Q: The target is the response regulator protein TmoT from Pseudovibrio, possibly a single domain of it: MIYIVEDDVSVRDAIARMFESLDLSCAAFADGESFLADASPRLEDTVFVDLHLPGLAGSDLIEKVAALDEAPQIVAISGQPLWKITRELPKMNATPIVRKPLKEQDLLTYV

The starting design is a 69-residue minibinder: SIKLKRDIFNYSFQLTQAYSNLPYLKEKVEKEKKKGSPLADEYKAEYEKNQKLAEEIAAKLQKAQEELQ

Predicted complex (target, then binder):
């Protein structure tokens, strides 16, 4: 199962459509709170988390998901400048970060 | 023409993301400016870079759509 947490409806829909066109199951969420309430990610699943989210910050969501007993693969998505991403890399505890604007292949690497 | 359709999809996908990122960067410029932070100029430069990138992607998308015809 692929999970996407992204607040922009256009970006969220575009990612879901891309996975659907490849016959891959995807569930999309607008914020961290709805993901934590409704999703049940498993060890074999992948969760893409936008670092810029309303409410619960993307980094806090990643921390909560990583603390699950059988944590899925987590990949961070960022639209931040490269210098800011580089400064934050040590805090991400080896979580992969992919930069916007993403191409299809940037996401498929982790699926 | 499968490659061209894939290029159109990726250009549209990247363009959507670039436009989505502009409000975020503008918010950062304003927040740092209120602090008197020199980072305001760096976020403004990034905003302008993203805006230019969006214009370039939009041009490529238009050309690819015309070629698909």
């Amino acid at each position: 199962m692929i999970y996407i947490v992204e607040d922009d409806v256009s970006v969220r829909d575009a990612i879901a459509r891309m996975f659907e066109s490849l016959d891959l199951s995807c569930a999309a969420f607008a914020d961290g709170e709805s993901f934590l309430a409704d999703a049940s990610p498993r060890l074999e699943d992948t969760v893409f988390v936008d670092l810029h989210l309303p409410g619960l910050a993307g980094s806090d969501l990643i921390e909560k998901v990583a603390a699950l007993d059988e944590a899925p693969q987590i990949v961070a998505i960022s639209g931040q400048p490269l210098w800011k991403i580089t400064r934050e890399l040590p805090k991400m505890n080896a979580t992969p970060i992919v930069r916007k604007p993403l191409k299809e292949q940037d996401l498929l690497t982790y699926v | 023409s499968i490659k061209l359709k894939r290029d159109i999809f990726n250009y549209s996908f990247q363009l959507t993301q670039a436009y989505s990122n502009l409000p975020y960067l503008k918010e950062k410029v304003e927040k740092e400016k209120k602090k008197g932070s020199p980072l305001a100029d760096e976020y403004k430069a990034e905003y302008e870079k993203n805006q230019k990138l969006a214009e370039e992607i939009a041009a490529k998308l238009q050309k690819a759509q015309e070629e698909l015809q």

Where do they meet?

A: The binder's first helix lies along a hydrophobic patch that includes the target's A14, I15, M18, L102 and L107, and reaches the loops carrying D8, H52 and G79. Its second helix covers the target's P81, W83 and P101. All structures and binding effects here are computed predictions, not experimental findings.

Q: What does N50F do, in the binder's second helix?

A: The variant ranks higher and becomes the current lead. Asparagine has no steady contact with the target, whereas phenylalanine packs against the target's K100 and P101. A proline ring and the carbon chain of a lysine are good partners for an aromatic ring, so the gain probably comes from covering unused nonpolar surface.

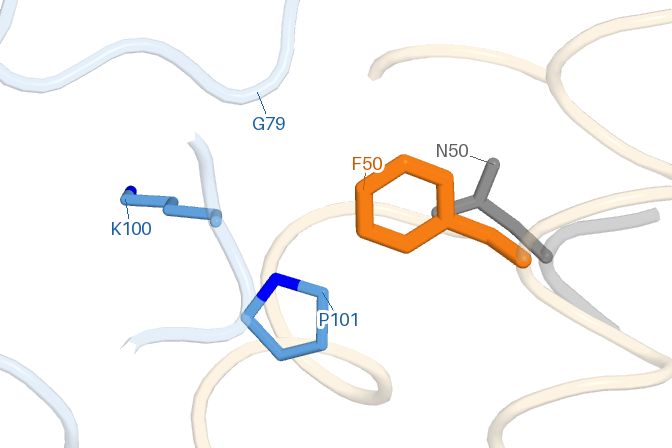
N50F is shown near G79, K100 and P101, with the old side chain gray, the new one orange and the target's residues blue. Only one of the repeated predictions is pictured each time, with dashes for its possible hydrogen bonds; a bond that most other predictions lack is treated as absent in the text.

Q: And L25Y, in the first helix?

A: It ranks far lower than the current lead. Leucine only grazes the target's G79 and P81. Tyrosine rests on P81 and hydrogen bonds to the G79 backbone, but the binder's N21 loses its own bond and packing there, and its S20 stops packing against the target's D8. The larger ring may disturb its neighbours' fit.

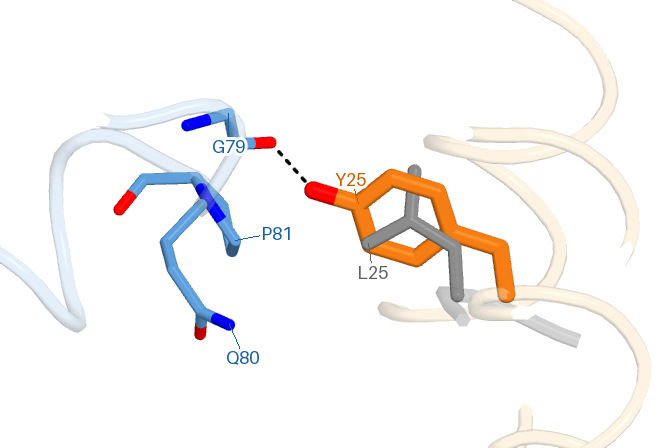
L25Y is shown beside the target's G79, Q80 and P81.

Q: How does S20R fare?

A: Far lower, so serine stays. It hydrogen bonds to the target's D8 and sits against it. Arginine forms a salt bridge with D8 and packs on D8 and V11, which looks attractive. The contacts do not explain the drop, though a long side chain may fit poorly in so close a spot.

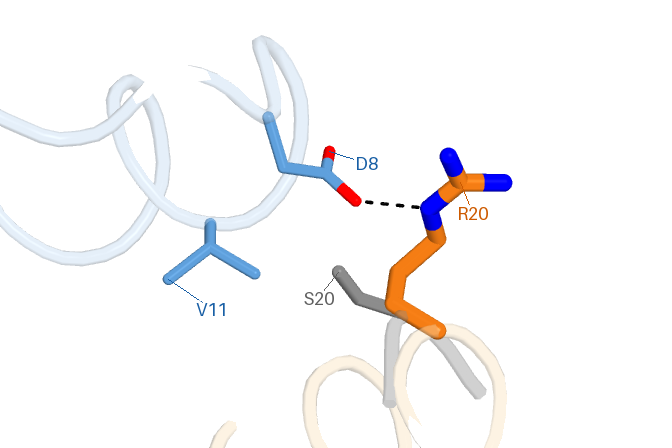
S20R is shown with the target's D8 and V11.

Q: What about N10E on the binder?

A: The ranking is about the same, and the substitution is not kept. Glutamate preserves asparagine's hydrogen bond to the backbone of the target's E104 and adds packing on K103. It also brings a negative charge close to E104, and some neighbouring contacts disappear, so gains and losses may cancel.

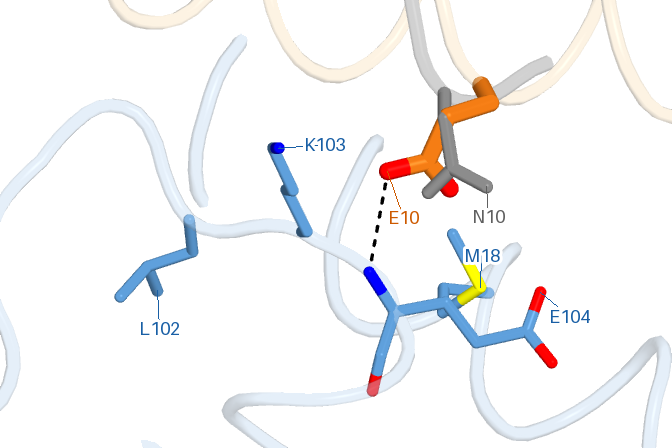
N10E is shown among the target's M18, L102, K103 and E104.

Q: What happens with E46D, in the second helix?

A: This variant ranks far lower. In the current lead, glutamate lies against the target's P81 and forms a salt bridge with R99. With aspartate, the binder cannot be placed confidently, so its contacts are unknown. The charge is unchanged but the chain is a carbon shorter, which suggests that reach matters.

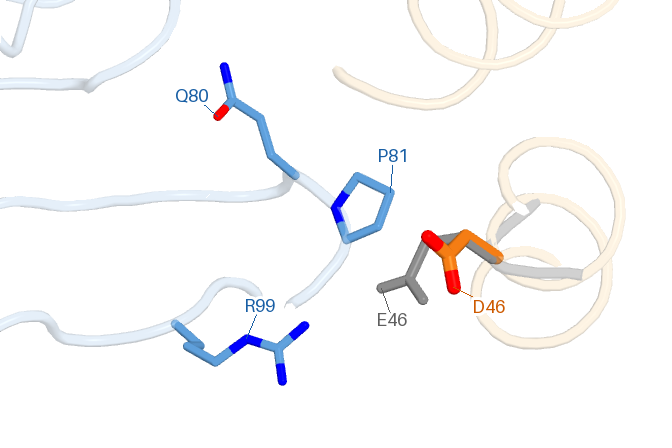
E46D is shown near the target's Q80, P81 and R99, with the variant laid onto the earlier design's pose.

Q: Does T16V change anything?

A: It ranks about level, and threonine is retained. Both side chains pack against the target's S10 and V11. Valine has nearly the same shape, with a methyl in place of the hydroxyl, so shape seems to count for more than polarity here.

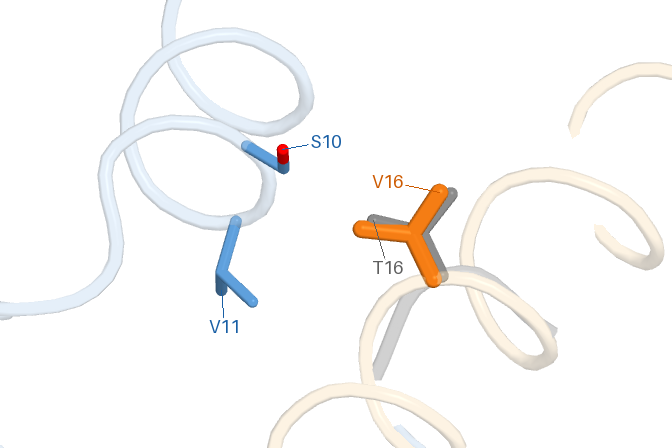
T16V is shown against the target's S10 and V11.

Q: How does P23R compare?

A: It ranks far higher and is the new current lead. Proline makes no steady target contact, while arginine forms a salt bridge with the target's D8. Contacts also shift further along the helix: the binder's R6 and F9 engage the target's S21, and its N10 gains a hydrogen bond to E104, while a few others fade, including the bond from its Q14 to the target's P101 backbone. Proline interrupts a helix's backbone hydrogen bonding, so removing it may help apart from any new contact.

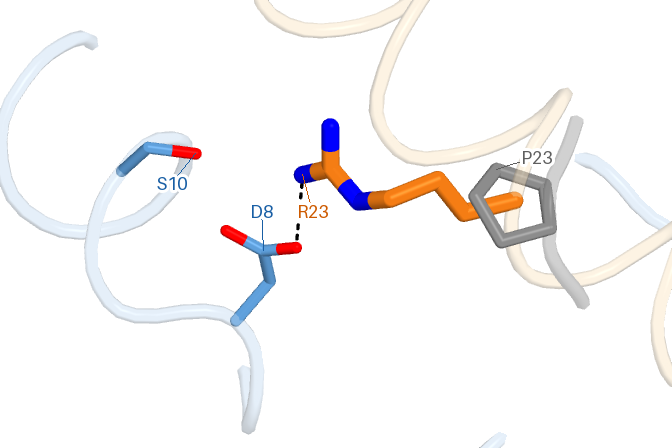
P23R is shown near the target's D8 and S10.

Q: And Y43A?

A: That ranks lower, so tyrosine remains. Its ring packs against the target's P81 and W83, and alanine is too short to hold either. The binder's K28 also ends up near the like-charged K84 of the target. The lost ring packing is the likeliest cost.

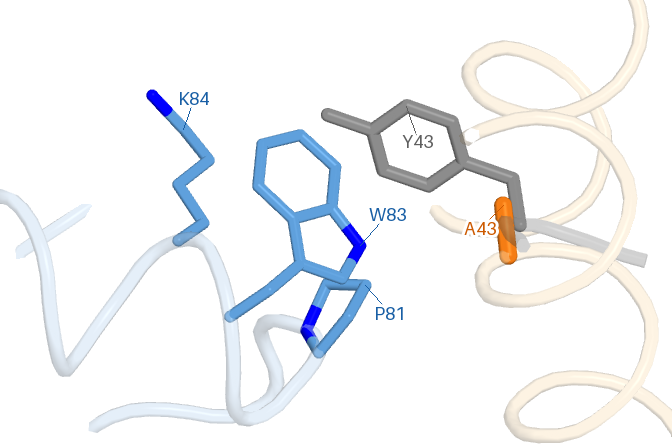
Y43A is shown with the target's P81, W83 and K84.

Q: What about I2E, near the binder's N-terminus?

A: The ranking hardly moves, and the current lead stands. Neither isoleucine nor glutamate makes steady contact with the target, which probably explains why such a large chemical change matters so little.

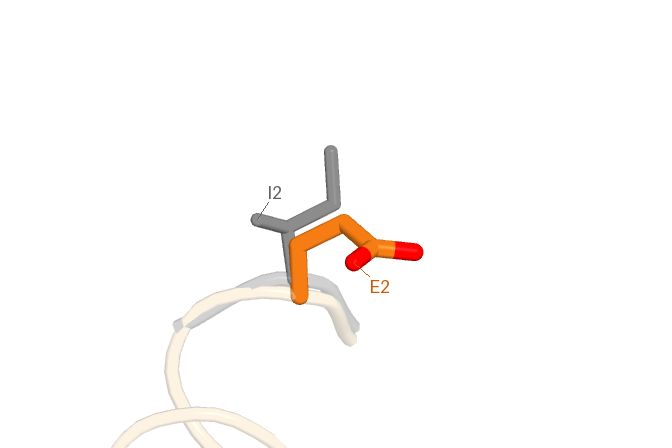
I2E is shown with no target residue close enough to be drawn.

Q: What does L25Y do now that the binder carries R23?

A: Again it ranks far lower. Tyrosine replaces leucine's glancing contacts with a hydrogen bond to the target's G79 backbone. This time the losses are distant: the binder's R6 and F9 leave the target's S21, and its F13 leaves M18. The substitution may change how the whole helix sits.

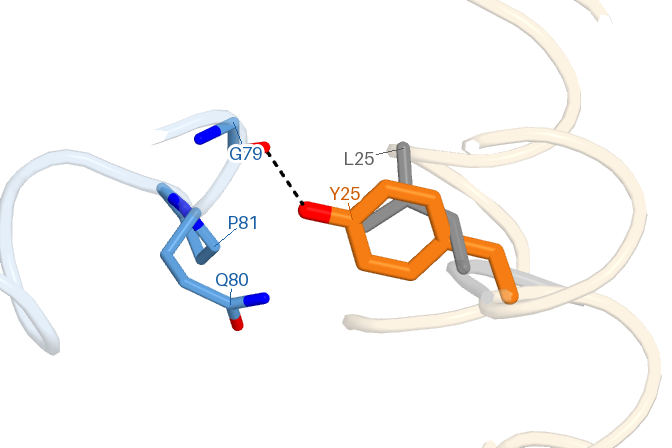
L25Y, in the design carrying R23, is shown beside the target's G79, Q80 and P81.

Q: How does R23K fare?

A: It ranks about the same, and arginine stays. Lysine loses the salt bridge to the target's D8 and makes no steady contact in its place. That bridge therefore seems dispensable. The earlier gain more plausibly reflects removing proline or adding positive charge nearby, and these variants cannot separate the two.

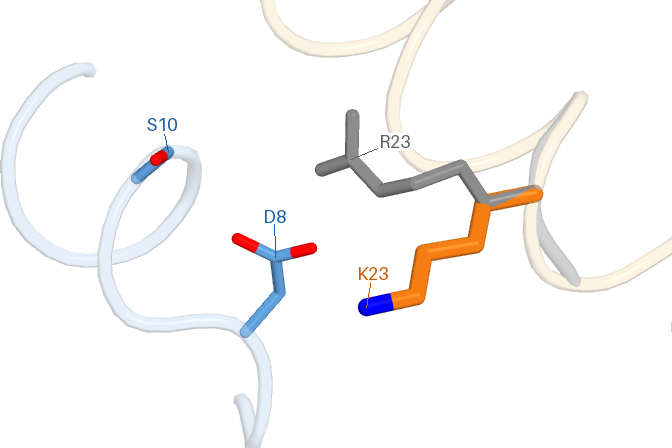
R23K is shown near the target's D8 and S10.

Q: And N10D on the binder?

A: There is no real change in rank, so asparagine is kept. Aspartate gives up one hydrogen bond to the target's E104 and packs against that residue instead, but still bonds to its backbone. Asparagine, glutamate and aspartate all make this backbone bond, which may be why they are interchangeable.

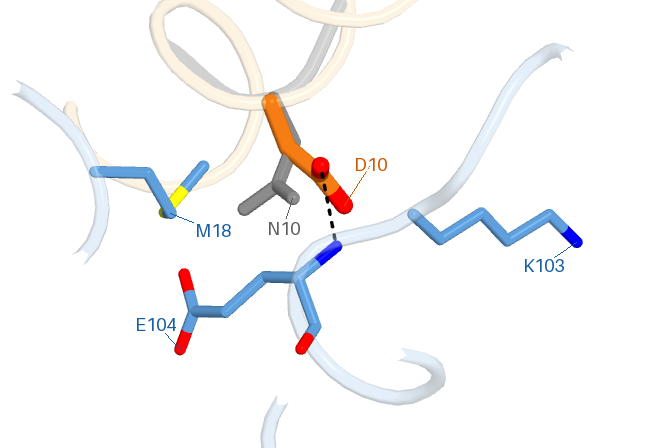
N10D is shown with the target's M18, K103 and E104.

Q: What does L25N do?

A: The variant ranks far lower. Asparagine loses leucine's light touch on the target's G79 and P81, and the distant contacts with the target's S21 and M18 vanish as they do with tyrosine. Since both a larger and a smaller residue fare badly, bulk alone is no explanation. Leucine may support the binder's own fold or the placement of its helix.

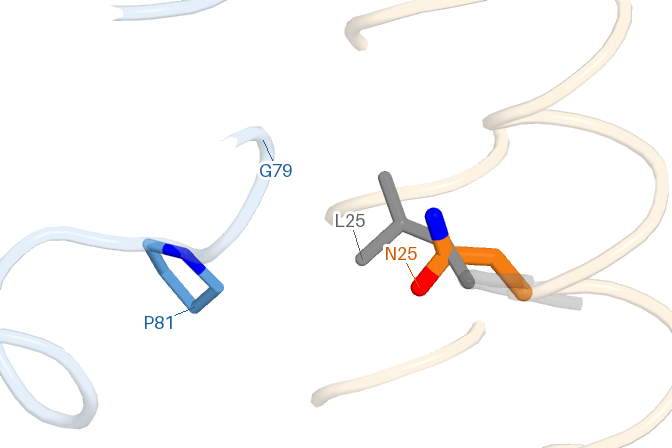
L25N is shown beside the target's G79 and P81.

Q: What about E46Q?

A: It ranks lower, leaving glutamate in place. Glutamine has the same length and still packs on the target's P81, but the salt bridge to R99 is gone, and the binder's R6, F9 and N10 lose contacts too. Taken with the aspartate variant, this suggests that the position needs both length and negative charge.

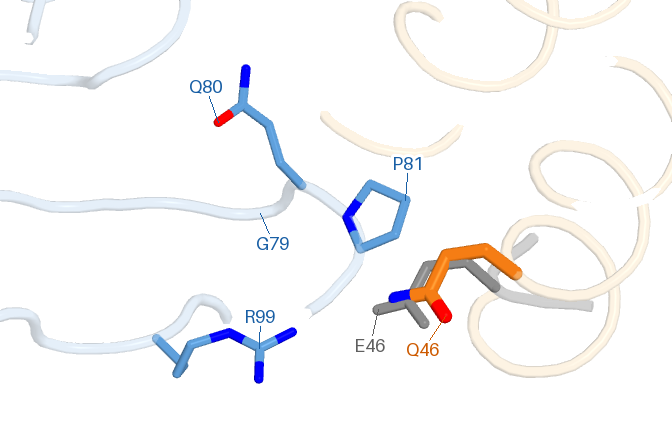
E46Q is shown with the target's G79, Q80, P81 and R99.

Q: How does Q14A compare?

A: Far lower than the current lead. Glutamine packs against the target's P101 and K103, and with alanine the prediction settles on no reliable pose. The longer side chain probably helps seat the first helix against that loop.

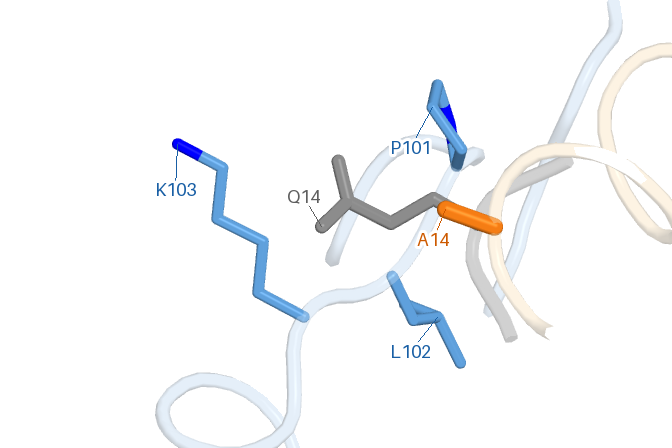
Q14A is shown near the target's P101, L102 and K103, with the variant laid onto the earlier design's pose.

Q: And Y24N?

A: The two rank about equally, and tyrosine is retained. It packs against the target's H52 and Q80, while asparagine touches only H52. The ring's contact with Q80 apparently contributes little.

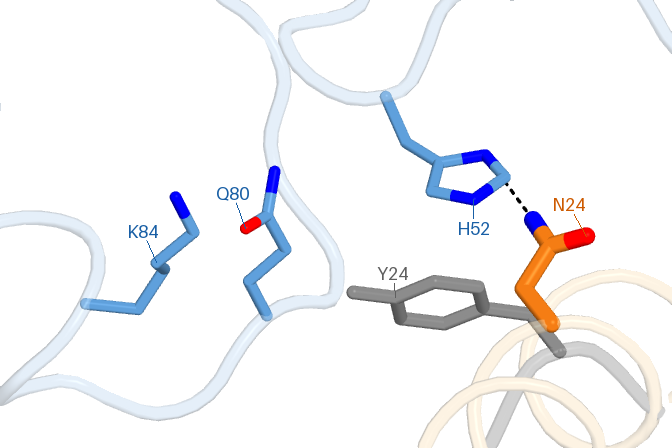
Y24N is shown with the target's H52, Q80 and K84.

Q: What happens with R6M?

A: It ranks lower and is set aside. Arginine hydrogen bonds to the target's S21 and forms a salt bridge with E104, whereas methionine merely brushes E104. Nearby contacts rearrange, with the binder's F13 leaving the target's M18. Methionine offers length without the charged, hydrogen-bonding tip, which seems to be what counts.

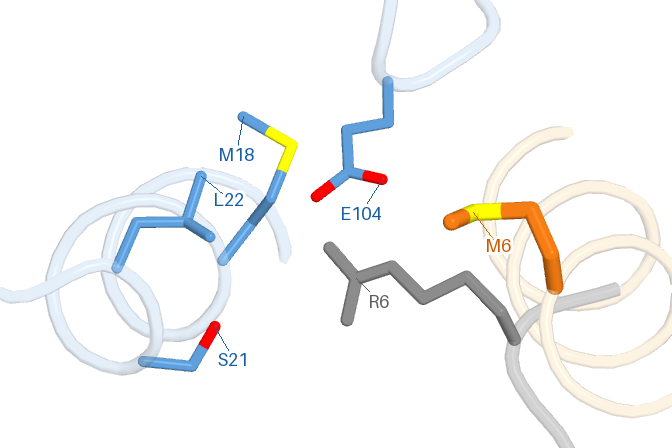
R6M is shown among the target's M18, S21, L22 and E104.

Q: Which design comes out best overall?

A: The one carrying N50F and P23R, which ranks far higher than the start and has a confidently predicted interface. Its sequence is: SIKLKRDIFNYSFQLTQAYSNLRYLKEKVEKEKKKGSPLADEYKAEYEKFQKLAEEIAAKLQKAQEELQ

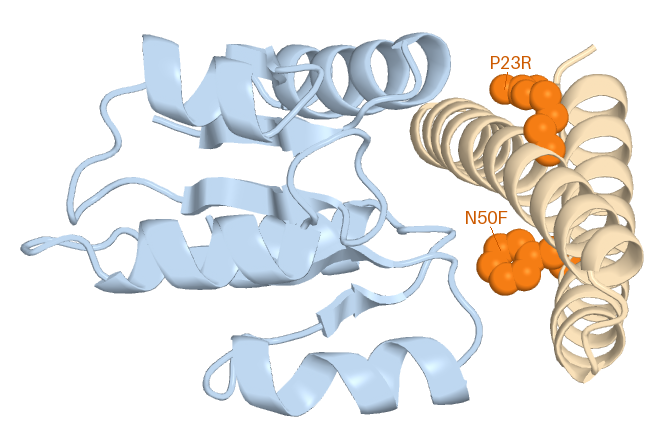
The whole final complex is shown with the target pale blue, the binder pale orange and the side chains that differ from the start as orange spheres.

Q: What does this target want from a binder?

A: In the first helix, the predictions favor arginine at 6 for the target's S21 and E104, glutamine at 14 against P101 and K103, a small serine at 20 beside D8, leucine at 25, and arginine or lysine at 23. The binder's F9 and F13 cover the hydrophobic patch, and its Q17 and N21 bond to the target's backbone, though no variant tests these four.

In the second helix, they favor aromatic rings at 43, on the target's P81 and W83, and at 50, on K100 and P101, with a full-length glutamate at 46 for R99. Binder positions 2, 10, 16 and 24 tolerate the substitutions tried.

The predictions argue against proline at 23, arginine at 20, tyrosine or asparagine at 25, trimming 14 or 43 to alanine, shortening 46, and removing the charge at 6 or 46. A new hydrogen bond or salt bridge alone does not ensure stronger predicted binding.